# Tuning an antibody against an HMA domain

The target was an HMA (heavy-metal-associated) domain-containing protein from Pseudomonadota, possibly a single domain of it.

Target sequence: MKLSIEDMSCEGCARSVTRAIQRVDPGAEVVVDRPGGTAEVTTAASGEALLAALAQAGYPSQILSR

Starting antibody Fv: VH: EVQLVESGGGLVQPGGSLRLSCAASGFTSSYRAMHWVRQAPGKGLEWVASIDRLEGANYYADSVKGRFTISADTSKNTAYLQMNSLRAEDTAVYYCAREEIYSGIEYWGQGTLVTVSS VL: DIQMTQSPSSLSASVGDRVTITCRASQSIRNELAWYQQKPGKAPKLLIYSASTLQSGVPSRFSGSRSGTDFTLTISSLQPEDFATYYCQQELGDTWTFGQGTKVEIK

In silico complex, binder last:
Amino acid sequence: MKLSIEDMSCEGCARSVTRAIQRVDPGAEVVVDRPGGTAEVTTAASGEALLAALAQAGYPSQILSR
Amino acid sequence: EVQLVESGGGLVQPGGSLRLSCAASGFTSSYRAMHWVRQAPGKGLEWVASIDRLEGANYYADSVKGRFTISADTSKNTAYLQMNSLRAEDTAVYYCAREEIYSGIEYWGQGTLVTVSS
Amino acid sequence: DIQMTQSPSSLSASVGDRVTITCRASQSIRNELAWYQQKPGKAPKLLIYSASTLQSGVPSRFSGSRSGTDFTLTISSLQPEDFATYYCQQELGDTWTFGQGTKVEIK
């Protein structure tokens, strides 16, 4: 799935986003495009669970494609 | 029971080398990273080096860059810290620590003492 | 490097007191902060991660919070076993820097 992720303005934001997703699904593959504000995620977890975890970490996000 | 056990500490002269080992046992899941954290006598905790399994990268404190090398052998469940060009200020208890995906640095060894002295 | 400034460096308190320890990050670290307890001669113990999430098995009298780059560890009712040194540690970026520690003495 592909996510739109807001407010990735810091050097460690890609790592922080990756950690937030992997806290939901430890086996998730995550590729973050920090300049583009997106992440590609291969996961068994629901998109809704990822959005909640990202919001809690301070990264408002939306599902772009499933 | 999960356990981390450090070994390889001892007395060494300035300019010398030591290799620390951290044997992990009892863990059934993947980890995020392994860390070395040191504490000089009567001082606070100082992060030294990390190997991040998920990112495939190694990280070092500025105080040890170029002198220390972190590595891991996943087949032996063991992390290593190669310490070269040792200085008196490297004298400390060295902790091995394991960072889980779900939390911070949850598991710590007992520490191994490194003394760098003439 | 992200620097963590911890205060106070030491404090004395009585059993039952509310104790507050603070850390300030030199730049935004979001919620990527952990708190550790260390007793003399022992390895550190994780108390709180992600700024406010209590580690399993840690008593509920411990809590953490964030306001911007300021982070707080609170012990709501100090117990005799809480005599220890406390460290904050940032989990963001390419470094895992610690605060300098706060020694809590029970009187």
């Amino acid at each position: 799935m592909k996510l739109s992720i807001e407010d990735m303005s810091c050097e460690g934001c890609a790592r922080s986003v990756t950690r937030a997703i992997q806290r939901v699904d430890p086996g998730a593959e995550v590729v973050v495009d920090r300049p583009g504000g997106t992440a590609e995620v291969t996961t068994a977890a629901s998109g809704e669970a990822l959005l909640a975890a990202l919001a809690q970490a301070g990264y408002p996000s939306q599902i772009l494609s499933r | 029971e999960v356990q981390l056990v450090e070994s390889g500490g001892g007395l060494v002269q300035p300019g010398g080398s030591l290799r620390l080992s951290c044997a992990a046992s009892g863990f059934t899941s993947s980890y995020r990273a392994m860390h070395w954290v040191r504490q000089a006598p009567g001082k606070g905790l100082e992060w030294v080096a990390s190997i991040d399994r998920l990112e495939g990268a190694n990280y070092y404190a500025d105080s040890v860059k170029g002198r220390f090398t972190i590595s891991a052998d996943t087949s032996k469940n063991t992390a290593y810290l190669q310490m070269n060009s040792l200085r008196a200020e490297d004298t400390a208890v060295y902790y091995c620590a394991r960072e889980e995906i779900y939390s911070g640095i949850e598991y710590w060894g007992q520490g191994t003492l490194v003394t760098v002295s003439s | 490097d992200i620097q963590m400034t911890q205060s106070p460096s030491s404090l004395s308190a009585s059993v039952g007191d509310r104790v507050t320890i603070t850390c300030r990050a030199s730049q935004s670290i979001r919620n990527e902060l952990a708190w550790y307890q260390q007793k003399p001669g022992k390895a550190p113990k994780l108390l709180i991660y992600s700024a406010s999430t209590l580690q399993s098995g840690v008593p509920s009298r411990f809590s953490g919070s964030r306001s911007g780059t300021d982070f707080t560890l609170t012990i709501s009712s100090l117990q005799p076993e809480d005599f220890a040194t406390y460290y904050c540690q940032q989990e963001l970026g390419d470094t895992w820097t610690f605060g300098q520690g706060t020694k809590v003495e029970i009187k």

The site combined helical residues, notably R15, R19, Q22, R23 and Q56, with loop residues such as D7, P26, G58 and Y59. Antibody residues carry VH or VL, target residues carry no prefix, and numbering is sequential along each chain. Every structure and outcome here was computed, and none was measured.

## 1. VL E32→R and VL L92→V

Introducing VL E32→R and VL L92→V was predicted to lower binding. VL E32 had hydrogen-bonded to S16 and formed a salt bridge with R19, while VL L92 rested against C10 and G12. The candidate could not be placed reliably. Repulsion between the new arginine and R19 was plausible, though the shorter valine may also have mattered.

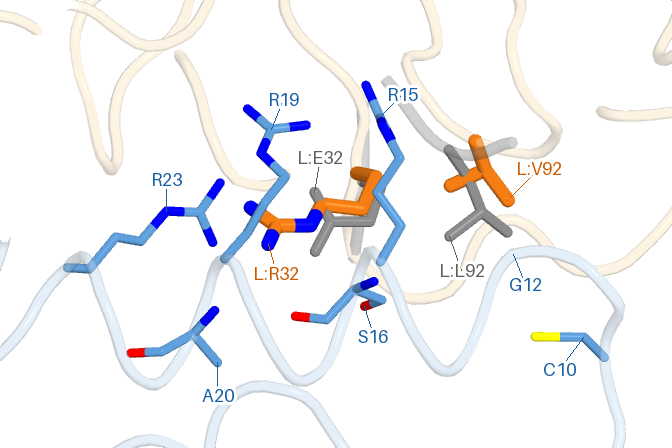
VL E32→R and VL L92→V laid onto the earlier pose, with old side chains gray, new ones orange and target residues, including C10, S16 and R19, blue. Throughout, dashed lines are the polar contacts of just the one model drawn; some don't hold up in repeat predictions, and the text doesn't count them.

## 2. VH R32→K and VL R30→S

The modelled interface with VH R32→K and VL R30→S was likely worse than the starting one. VH R32 had leaned on R19, and VL R30 had engaged D7, Y59 and the G58 backbone. No dependable pose emerged. Serine could not replace the salt bridge to D7, but neither substitution was tested alone.

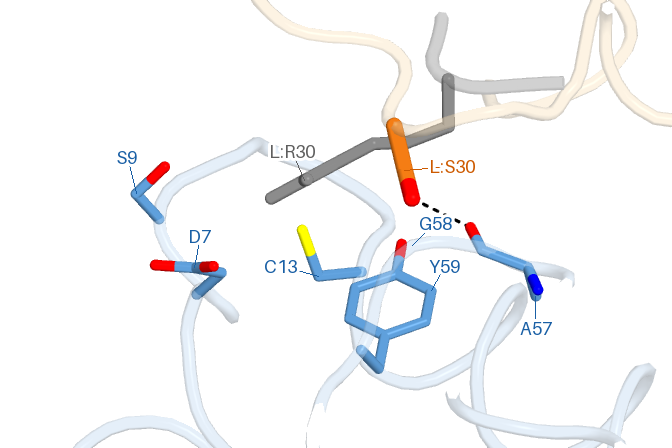
VL R30→S beside D7, G58 and Y59.

## 3. VL E91→D and VL L92→T

Against VL E91→D with VL L92→T, the starting design remained the better predicted binder. VL E91 had paired with both R19 and R23, and VL L92 had covered C10 and G12. The new arrangement was uncertain: aspartate may have lacked the reach, or threonine the nonpolar surface.

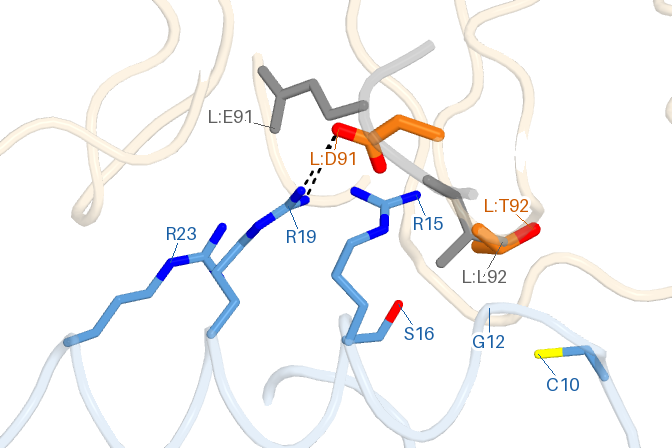
VL E91→D and VL L92→T near C10, G12, R19 and R23.

## 4. VH E99→L and VL S50→R

Introducing VH E99→L and VL S50→R was expected to weaken binding. The original residues had supplied a salt bridge to R19 and a hydrogen bond to R23, respectively. The candidate's position was unresolved, but removing an acid and adding a base probably suited this arginine-rich surface poorly.

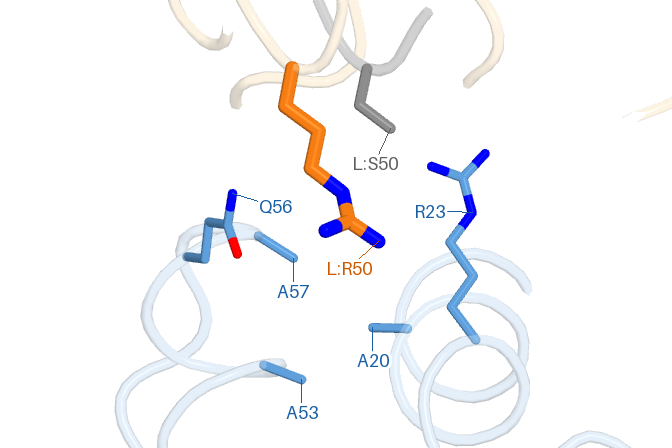
VL S50→R beside R23 and Q56.

## 5. VH E55→L and VL W96→Y

The computed interface with VH E55→L and VL W96→Y was likely better than the starting one. VH L55 gave up a salt bridge to R15 but still lay against it and also reached T18. VL Y96 only grazed R19, whereas tryptophan had rested on R15, and VH I101 left Q22. Wider nonpolar contact may have compensated, though neither substitution could be credited alone. Both were carried forward.

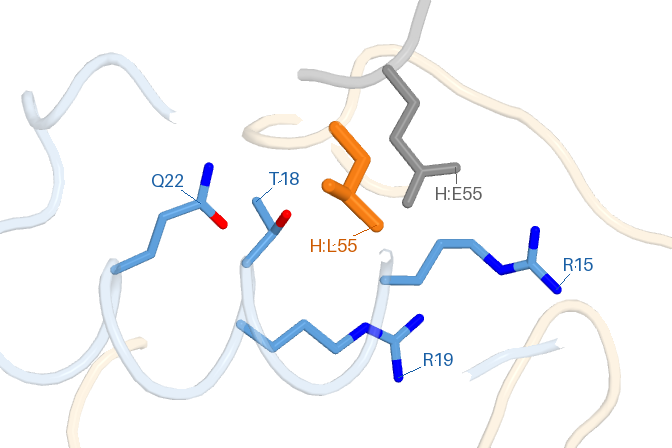
VH E55→L beside R15 and T18.

## 6. VL T53→N

With VL T53→N, the candidate fell far behind the best design so far in predicted binding. Threonine had hydrogen-bonded to Q56, and the asparagine version had no trustworthy pose. Since both side chains can form hydrogen bonds, threonine's particular geometry may have mattered.

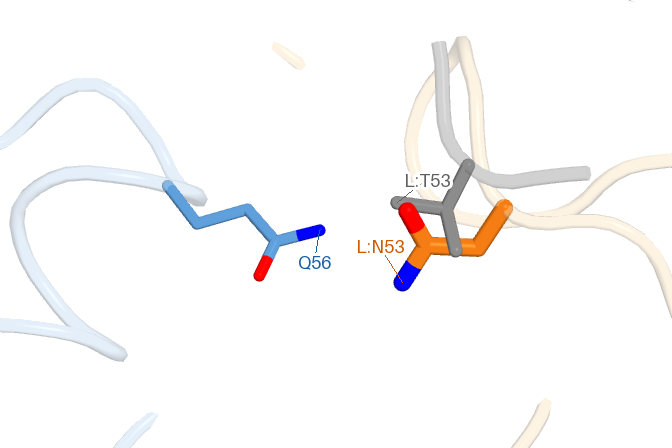
VL T53→N beside Q56.

## 7. VH L54→K

Introducing VH L54→K was predicted to reduce binding. Leucine had nestled against Q22, whereas lysine only brushed Q22 and P26. The contacts of VH L55 with T18 and VL T53 with Q56 also disappeared. A flexible, charged side chain apparently fitted this patch less well than a compact nonpolar one.

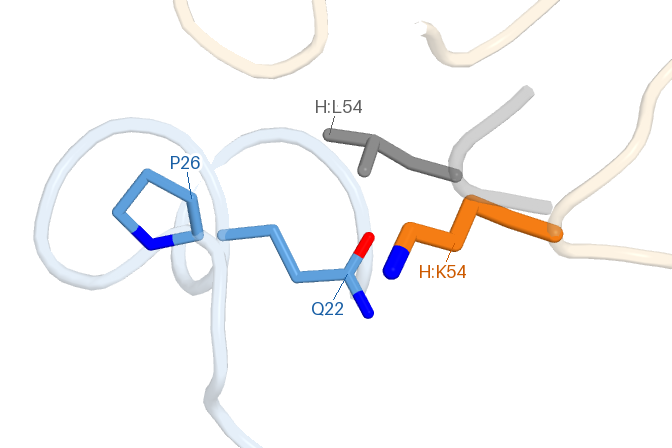
VH L54→K near Q22 and P26.

## 8. VL D94→L

The modelled interface with VL D94→L was likely worse than that of the best design so far. Aspartate had skimmed R15, and leucine similarly skimmed E11 and R15. Elsewhere, VH D52 and VH I101 gained contacts while VH R32, VH L54 and VH L55 lost some packing. The negative charge near R15 may have helped orient the antibody.

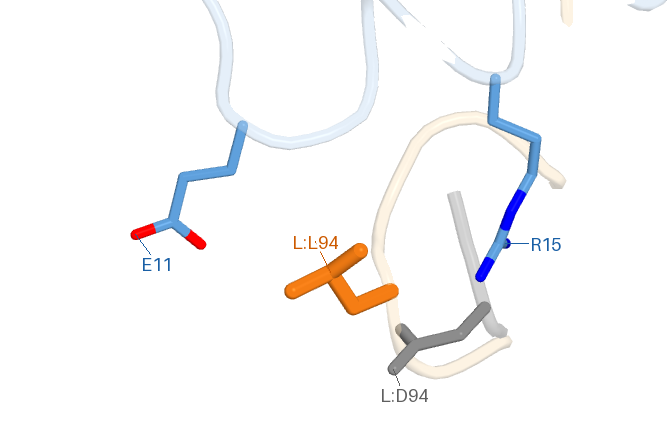
VL D94→L near E11 and R15.

## 9. VH S103→R and VL D94→S

Against VH S103→R with VL D94→S, the best design so far was by far the better predicted binder. A backbone hydrogen bond had linked VH S103 to R23, and VL D94 had sat at the edge of R15. No reliable pose was found. Both substitutions made the antibody more positive near target arginines, a possible cause.

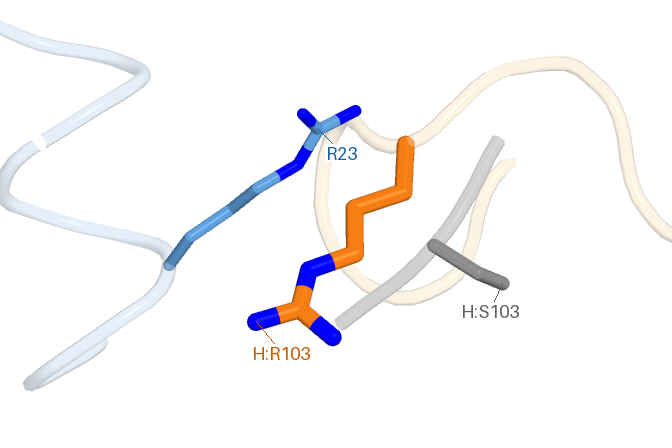
VH S103→R laid onto the earlier pose beside R23.

## 10. VH L55→F and VL R30→N

Introducing VH L55→F and VL R30→N was expected to lower binding. Phenylalanine kept R15 and T18 and added R19. Asparagine touched Y59 and hydrogen-bonded to the G58 backbone, but the salt bridge to D7 was gone. VH L54 also left Q22, and VH Y102 left P26. These losses may have outweighed the new contacts.

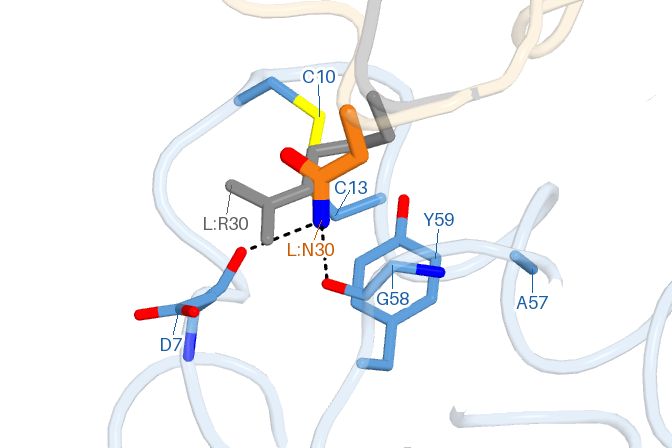
VL R30→N near D7, G58 and Y59.

## 11. VH Y31→F and VH Y102→L

The computed interface with VH Y31→F and VH Y102→L was likely better than that of the best design so far. Neither ring at VH position 31 touched the target consistently, and VH L102 kept R23 but released P26. VH L54 gained contact with P26 and a backbone hydrogen bond to Q22, while VL E91 lost one to R19. The benefit may therefore have been indirect. Both substitutions were kept.

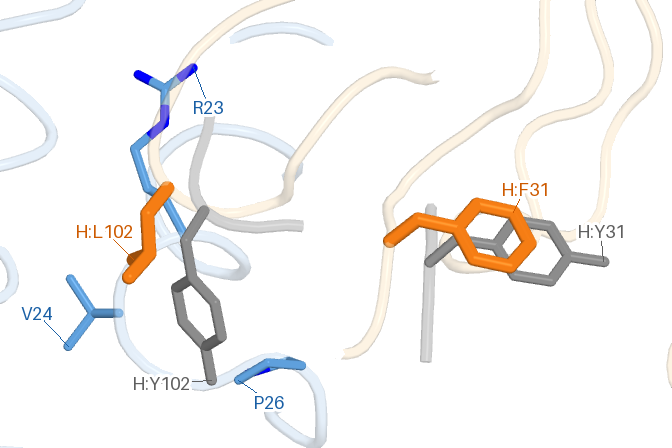
VH Y31→F and VH Y102→L, shown with R23, V24 and P26.

## 12. VH A33→G

With VH A33→G, the best design so far stayed well ahead in predicted binding. Neither residue made lasting target contact, yet VH R32 and VH L54 lost interactions with Q22, and VH L55 with R19. Glycine's flexibility may have loosened the surrounding loops, which could account for the large drop.

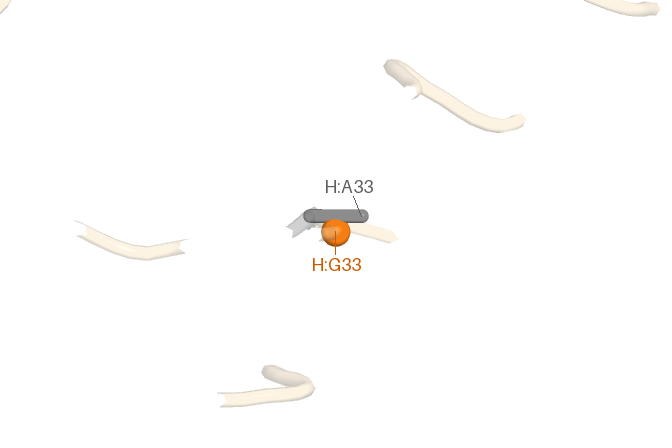
VH A33→G, with the old binder laid onto the new pose and no target residue close enough to draw.

## 13. VH R32→Y

Introducing VH R32→Y was predicted to lower binding sharply. Despite sharing R19's charge, arginine had lain against it and hydrogen-bonded to Q22. Tyrosine held no steady contact, and the salt bridge between VH D52 and R19 vanished along with neighbouring interactions. Arginine's reach and hydrogen bonding seemed to outweigh any repulsion.

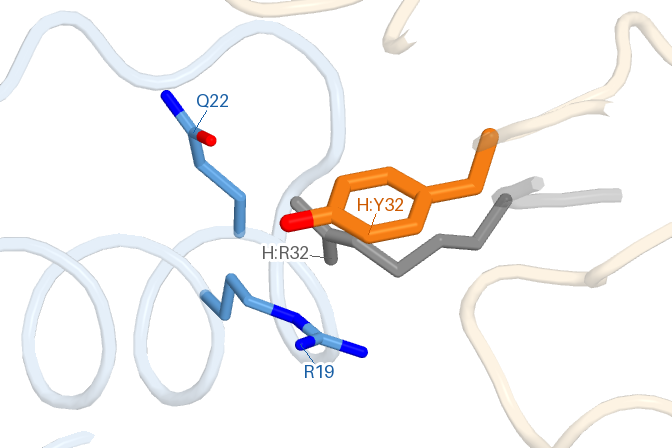
VH R32→Y near R19 and Q22.

## 14. VL G93→M and VL Y96→P

The modelled interface with VL G93→M and VL Y96→P was likely far worse than that of the best design so far. Both original residues had hydrogen-bonded to R15. Methionine instead met E11, and proline made no stable contact. VH D52 switched from R19 to R15, and VH R32 lost Q22. Replacing flexible glycine or adding rigid proline could have distorted the loop.

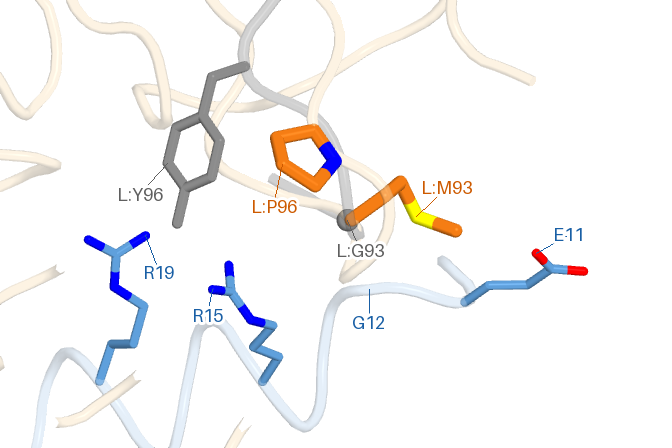
VL G93→M and VL Y96→P near E11, R15 and R19.

## 15. VL E32→A

With VL E32→A, the candidate outperformed the best design so far in predicted binding. Glutamate had hydrogen-bonded to S16, while alanine had no persistent partner. Backbone hydrogen bonds from VL E91 and VL G93 to R15 were lost, but R15 gained a hydrogen bond with VH Y59 and a salt bridge with VL D94. The smaller side chain may have let the interface settle differently. The substitution was kept.

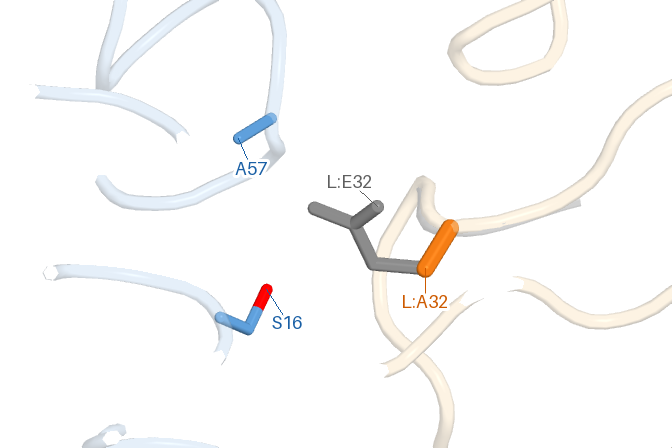
VL E32→A near S16 and A57.

## 16. VH R32→E

Introducing VH R32→E was predicted to weaken binding greatly. Arginine had still rested on R19 and hydrogen-bonded to Q22, and the glutamate version could not be positioned with confidence. As with tyrosine, losing those contacts apparently cost more than relieving the repulsion gained.

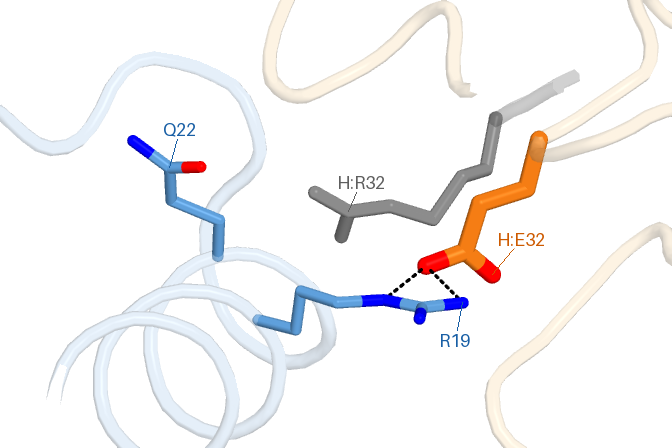
VH R32→E near R19 and Q22.

## The final design and what the target wants

Candidate 15 was the best overall, carrying VH Y31→F, VH E55→L, VH Y102→L, VL E32→A and VL W96→Y. Its predicted binding was far better than the starting design's, with moderate confidence in the modelled interface.

Final sequence: VH: EVQLVESGGGLVQPGGSLRLSCAASGFTSSFRAMHWVRQAPGKGLEWVASIDRLLGANYYADSVKGRFTISADTSKNTAYLQMNSLRAEDTAVYYCAREEILSGIEYWGQGTLVTVSS VL: DIQMTQSPSSLSASVGDRVTITCRASQSIRNALAWYQQKPGKAPKLLIYSASTLQSGVPSRFSGSRSGTDFTLTISSLQPEDFATYYCQQELGDTYTFGQGTKVEIK

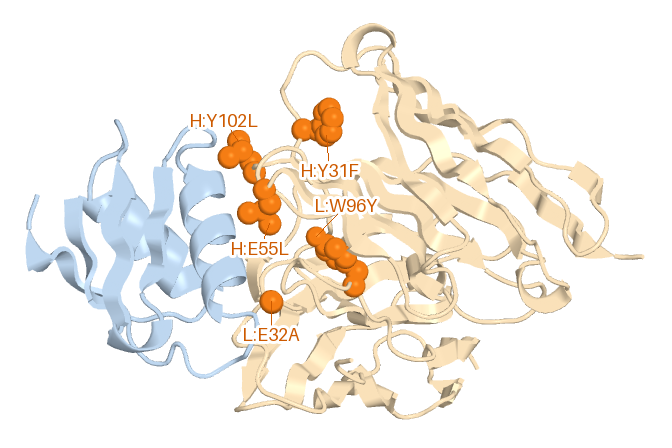
The final complex, with the target pale blue, the antibody pale orange and side chains differing from the start as orange spheres.

The predictions favored acidic and hydroxyl partners for the target's arginines: VH D52, VH E99 and VL Y96 at R19, VL D94 and VH Y59 at R15, and VL S50 at R23. Nonpolar side chains completed this face, with VH L54, VH L55, VH I101 and VH L102 covering those arginines, Q22 and P26. Nearby, the preferred designs kept VL R30 paired with D7 and VL T53 bonded to Q56.

The predictions also favored a small side chain at VL position 32 and arginine at VH position 32, where charge matching alone would have misled. They argued against adding positive charge near the arginines, putting glycine at VH position 33, and disturbing the loop around VL G93 and VL Y96, although the charge and loop cautions rested mainly on paired substitutions.